The binder covers a mixed surface on the ribosomal N-acetyltransferase YdaF from Sphingobacterium: helices bearing aromatic, aliphatic and acidic side chains, plus neighbouring strands and loops. Every structure and binding verdict here comes from computation, not experiment.

Target: MKRIIEIDQNLSLKAIVESDAIRMFNIINSQREYLGEWLPFVQFTNKVEDSKGFVEMAMLSRKLKKDYVYKICFDDRMIGLIGTKETDLLNKNTEIGYWLSQEFQNQGIMTRSVEALIQELFEELKLERIQICCAIGNEKSINIPKRLGFKLEGTKRNGEWMGNFQFRDLLVFSRLKSDKP

Starting minibinder, 69 residues: MKKVELSPQAKELIREVKKMLGDDSGISDQEILEILREMAERMGYDLDEILSSDSENPFIILMMLKGGF

In silico complex, binder last:
Amino acid sequence: MKRIIEIDQNLSLKAIVESDAIRMFNIINSQREYLGEWLPFVQFTNKVEDSKGFVEMAMLSRKLKKDYVYKICFDDRMIGLIGTKETDLLNKNTEIGYWLSQEFQNQGIMTRSVEALIQELFEELKLERIQICCAIGNEKSINIPKRLGFKLEGTKRNGEWMGNFQFRDLLVFSRLKSDKP
Amino acid sequence: MKKVELSPQAKELIREVKKMLGDDSGISDQEILEILREMAERMGYDLDEILSSDSENPFIILMMLKGGF
């Protein structure tokens, strides 16, 4: 997988590196209500070291060619995150997850970022299937796979742990390599 | 590291980390625990205490490690 995916003059995806942990934490910490509404990890991200732990695991996973985490860069600044989860090269599938800083929403940034990553995943990893799971009711997240022509396959019941042994249902969207743009 | 049977929560935590790193990565359960112990210490946690306590604490570490998405 490429370490840099250029999308346009102002937008790129760059492999997450150790120095990004501070910026990542600062975005999360300043936007707890916005990000935390749908992202269960926010309640457990209370200091820079918590974000450093994530970044270290993401860097190790990339080194082992398992999963690929990118920072979303607008004008050379990190504004969000996108990457793969549980990539399976034997069965040729993966899932992607993402989030974006509140001030950069509604500009087509996430839609363009997801499309660019999907294209690289199909071409470089020769995947046959990519999925996106979204919490029921998270319309901003749900609209991304809808705009990109993903097929809604159903509901993953209790698909996401919310802390305190509470669970949330996820909508499952997929796009196949054979699907038309 | 002695032959202490891991709690169900510790076993689940290791299984989830293997999904993140790849089951065929060549990383052993013991190496995963050492990585997790070092990360927990930097976060201000004692992993051995977490794994021996109530059932929610191991999932907190997992959530932080998955905490980009």

Each mutant is made from the best design so far, the incumbent, and compared with it. All changes are in the binder.

## Mutant 1: M43E, E56I

M43, in helix 2, rests on target E49 and makes a backbone hydrogen bond to target K47. Binder E56, in helix 4, lies against target N164 and F165. Predicted affinity after these changes stands below the incumbent's. No reliable pose emerges, so repulsion between the new glutamate and target E49 is only a guess.

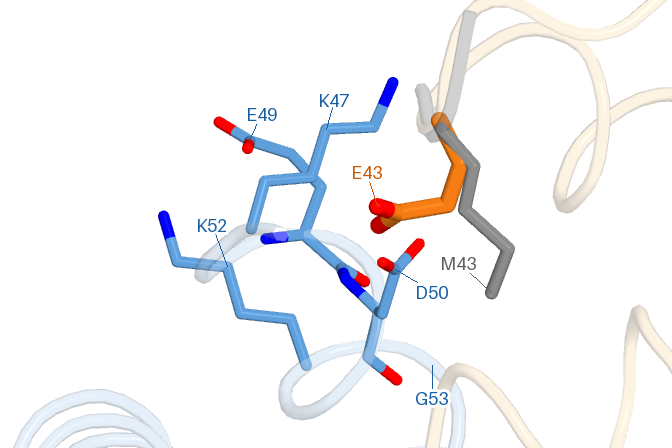
M43E overlaid on the earlier pose near target K47, E49 and D50, with the old side chain gray, the new one orange and target residues blue. Here and below, any dashes link polar atoms that lie close in one sampled model; the description keeps to bonds found in a majority of the models.

## Mutant 2: F59Q, M64I

Both sit in helix 4, F59 against target W161 and M64 against target F44 and D50. The pair greatly strengthens predicted binding, and this becomes the incumbent.

Both new residues keep those partners. Elsewhere, binder S25 reaches target L64 and binder L65 reaches target G53, while binder E16 and K19 lose their proximity to target E86. A stiffer isoleucine may seat the helix better, and separating two glutamates may help, but neither change can be credited alone.

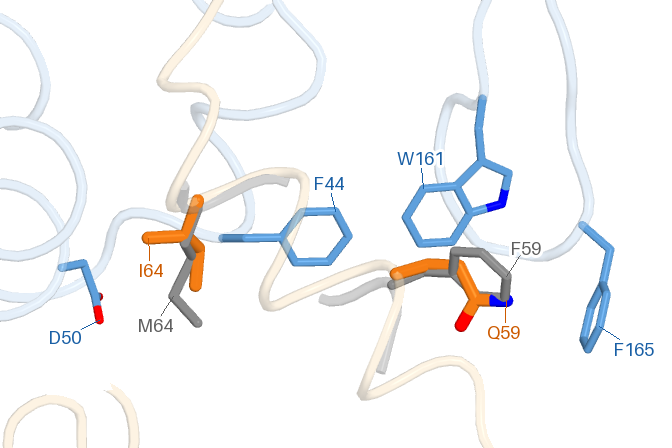
M64I and F59Q with target F44, D50, W161 and F165.

## Mutant 3: D24N, M63Q

Loop residue D24 has no stable partner, whereas M63 in helix 4 nestles among target P40, F41, F44 and W161. Basically, these changes push predicted binding downward. N24 stays free, and Q63 loses target F41. That nonpolar cluster probably suits methionine better than an amide.

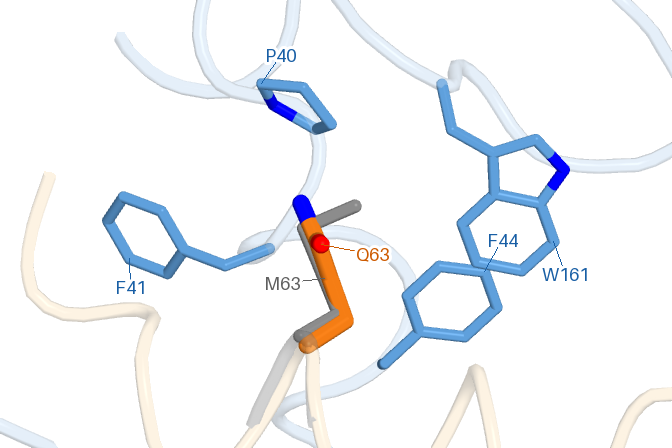
M63Q among target P40, F41, F44 and W161.

## Mutant 4: L21W, G67S

L21, in helix 1, fits against target M57, L60, S61 and L64, and loop residue G67 grazes target F41 and F54. Modelled affinity lands far below the incumbent's. The binder cannot be placed with confidence. Tryptophan may be too bulky, or the tail may need glycine's flexibility.

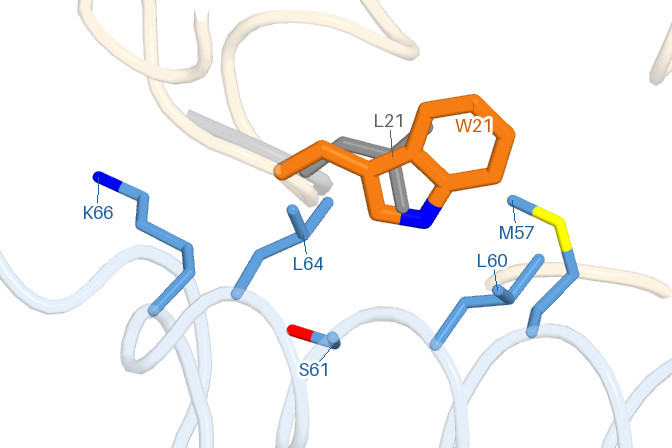
L21W with target M57, L60, S61 and L64.

## Mutant 5: D24N, N57K

Neither D24 in the loop nor N57 in helix 4 holds a lasting contact with the target. Together the changes strengthen computed binding, and both are carried forward.

The new residues find no stable partners either, so contacts don't explain the gain. A more positive binder might suit the site's acidic residues. Since D24N also appears in mutant 3, M63Q looks the likelier cause of that loss.

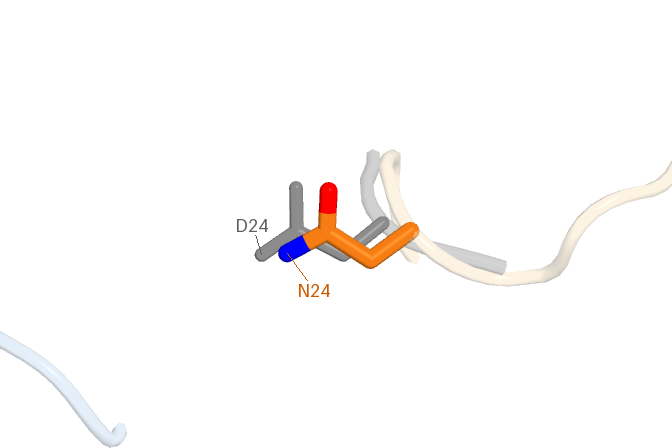
D24N, with no target residue near enough to draw.

## Mutant 6: I27L, I60V

Loop residue I27 leans on target L64, and I60 in helix 4 on target F44. In short, the pair pushes expected binding down. L27 only brushes its partner, while V60 keeps its own. Looser packing may outweigh gains elsewhere, including a backbone hydrogen bond from binder G68 to target W99.

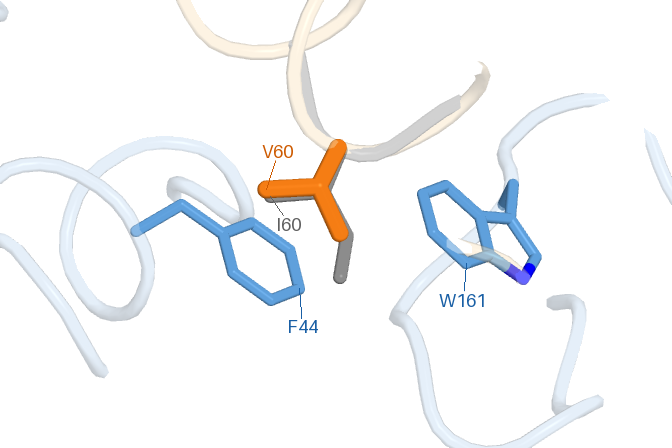
I60V beside target F44 and W161.

## Mutant 7: M20Y, I60K

M20, in helix 1, touches target M57 and makes a backbone hydrogen bond to target S61. I60 covers target F44. Predicted affinity stands far below the incumbent's.

Y20 keeps both interactions and adds target A58, and K60 still meets target F44. Despite new hydrogen bonds elsewhere, putting a charge on that nonpolar patch may be costly. Binder F69 also loses target I82.

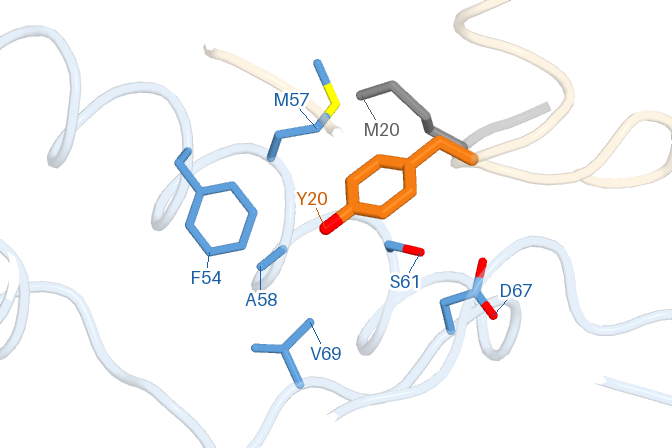
M20Y with target F54, M57, A58 and S61.

## Mutant 8: M39Y, L65M

M39, in helix 2, lies on target E56 and M57, and L65, in helix 4, on target G53 and M57. These changes weaken modelled binding. Y39 hydrogen-bonds to the backbone of target G53 but leaves target E56, and M65 retains only target M57. Tyrosine may be crowding a spot that leucine filled well.

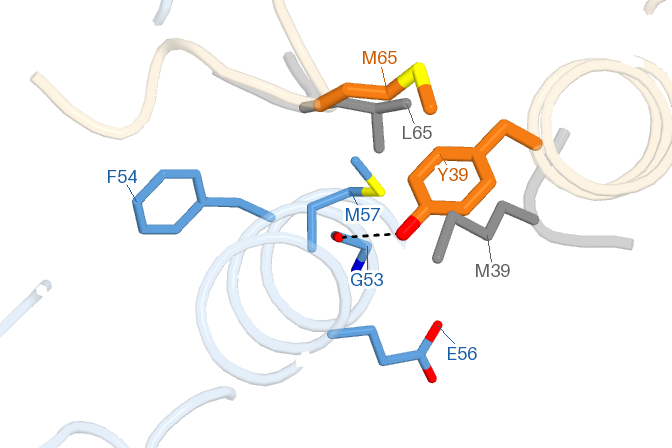
M39Y and L65M with target G53, F54, E56 and M57.

## Mutant 9: M20R, M43Q

M20 engages target M57 and S61, and M43 has its backbone hydrogen bond to target K47. Basically, the swaps push predicted binding sharply downward. There is no trustworthy pose to inspect, but replacing two methionines with polar residues plausibly costs hydrophobic packing.

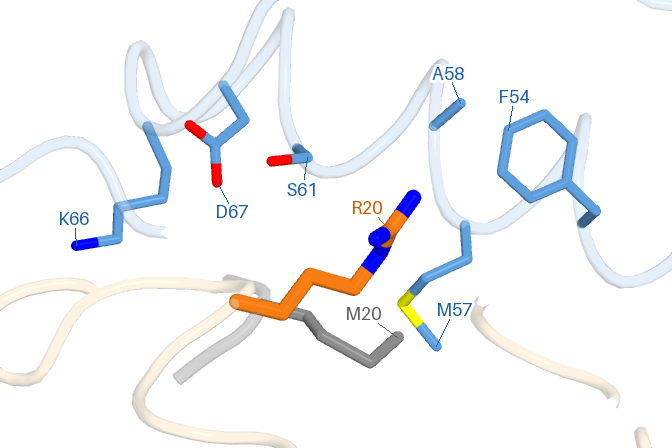
M20R near target M57, A58, S61 and K66.

## Mutant 10: Q59F, I64M

Q59 sits on target W161, and I64 on target F44 and D50. With the starting residues restored, computed affinity falls far below the incumbent's. The pose is uncertain, but the result agrees with mutant 2: this pair matters, though the share of each remains unknown.

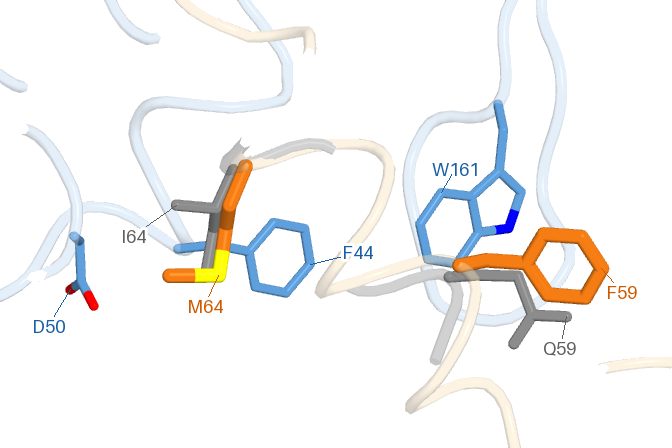
I64M and Q59F with target F44, D50 and W161.

## Mutant 11: L21Q, F69D

L21 spans target M57, L60, S61 and L64. The terminal F69 tucks against target F54 and strand residues V69, L81, I82, G83 and G97. Changing both greatly weakens predicted binding.

The binder adopts another pose, where Q21 keeps only target M57 and D69 merely skims target F44. Two hydrophobic anchors have probably gone at once, and a carboxylate is expensive to bury.

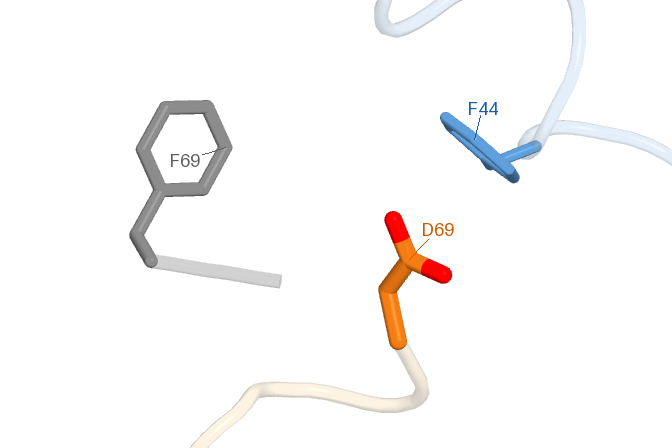
F69D near target F44, with the old binder overlaid on the new pose.

## Mutant 12: E56D, G67S

Binder E56 rests on target F165, and G67 lightly touches target F41, F54 and W99. Put simply, this pair drives expected binding far downward. D56 loses its partner and just grazes target W161, while S67 brushes only target F41. Aspartate may be too short, although G67S, now in two large losses, is also suspect.

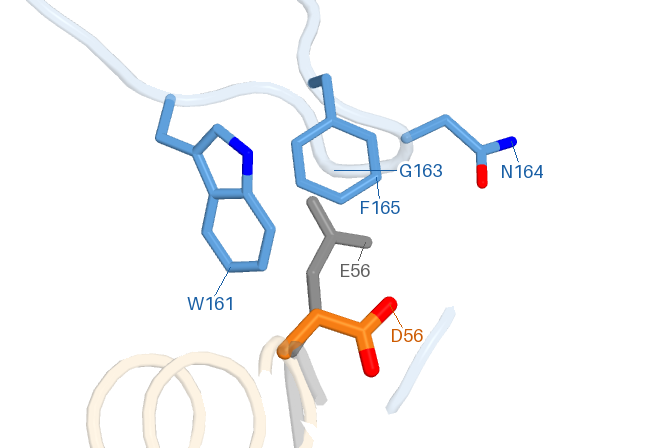
E56D with target W161, G163, N164 and F165.

## Mutant 13: L21F, L65V

L21 contacts target M57, L60, S61 and L64, while L65 contacts target G53 and M57. Predicted affinity ends up far below the incumbent's. F21 loses target S61, V65 loses target G53, and binder S25 comes off target L64. Both replacements are hydrophobic, so shape is the likely problem, perhaps with valine's poorer helix propensity.

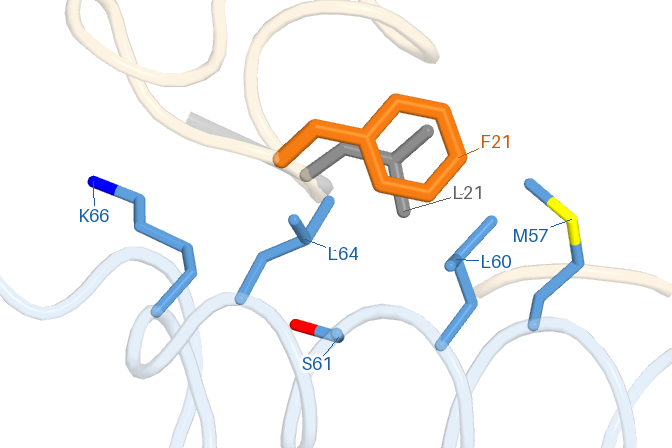
L21F against target M57, L60, S61 and L64.

## Mutant 14: V17A, K66R

V17, in helix 1, only skims target M57, as K66, in helix 4, does target F54. These changes leave modelled binding about as is, and the incumbent stays. A17 has no lasting contact and R66 keeps the light touch, suggesting that both positions are peripheral.

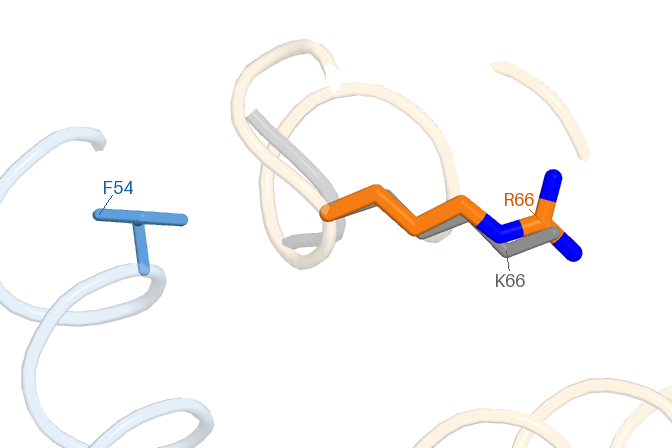
K66R beside target F54.

## Mutant 15: L21H, E56V

L21 occupies the target patch from M57 to L64, and binder E56 meets target F165. Basically, the pair pushes predicted binding steeply down. No dependable pose results. Histidine may be too polar or ill-shaped, and valine may lack glutamate's reach.

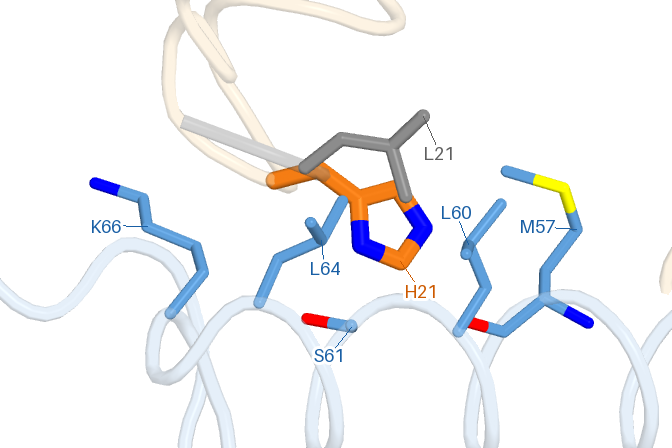
L21H overlaid on the earlier pose near target M57, L60, S61 and L64.

## The resulting design

The overall best is mutant 5, carrying D24N, N57K, F59Q and M64I. It has a confidently modelled interface and is predicted to bind far better than the start.

Final sequence: MKKVELSPQAKELIREVKKMLGDNSGISDQEILEILREMAERMGYDLDEILSSDSEKPQIILMILKGGF

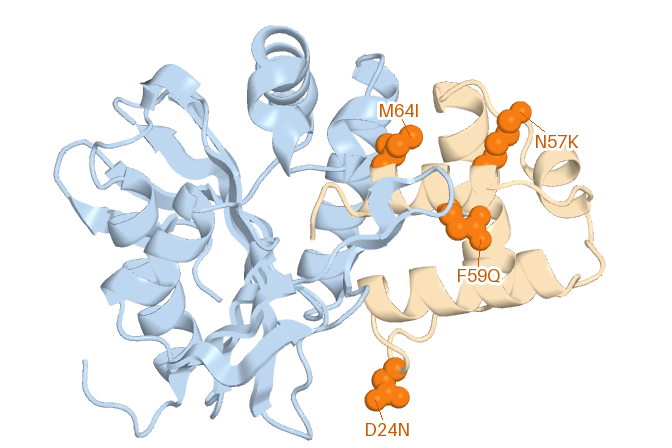
The whole final complex, target pale blue and binder pale orange, with side chains that differ from the start as orange spheres.

Because changes always come in pairs, preferences at single positions are inferences. The predictions favor Q59 and I64 together in binder helix 4, against target W161, F44 and D50, with nonpolar I60 and M63 on the same aromatic patch. Along the target helix around M57, they favor methionine at binder positions 20 and 39 and leucine at 21 and 65. They also favor binder F69 on the target's strands, glycine at 67, methionine at 43, glutamate at 56, and N24 with K57 outside the contacts.

What they disfavor is rings or polar groups at binder position 21, polar or charged replacements for the hydrophobic contacts, and shorter side chains at 56, 60 and 65.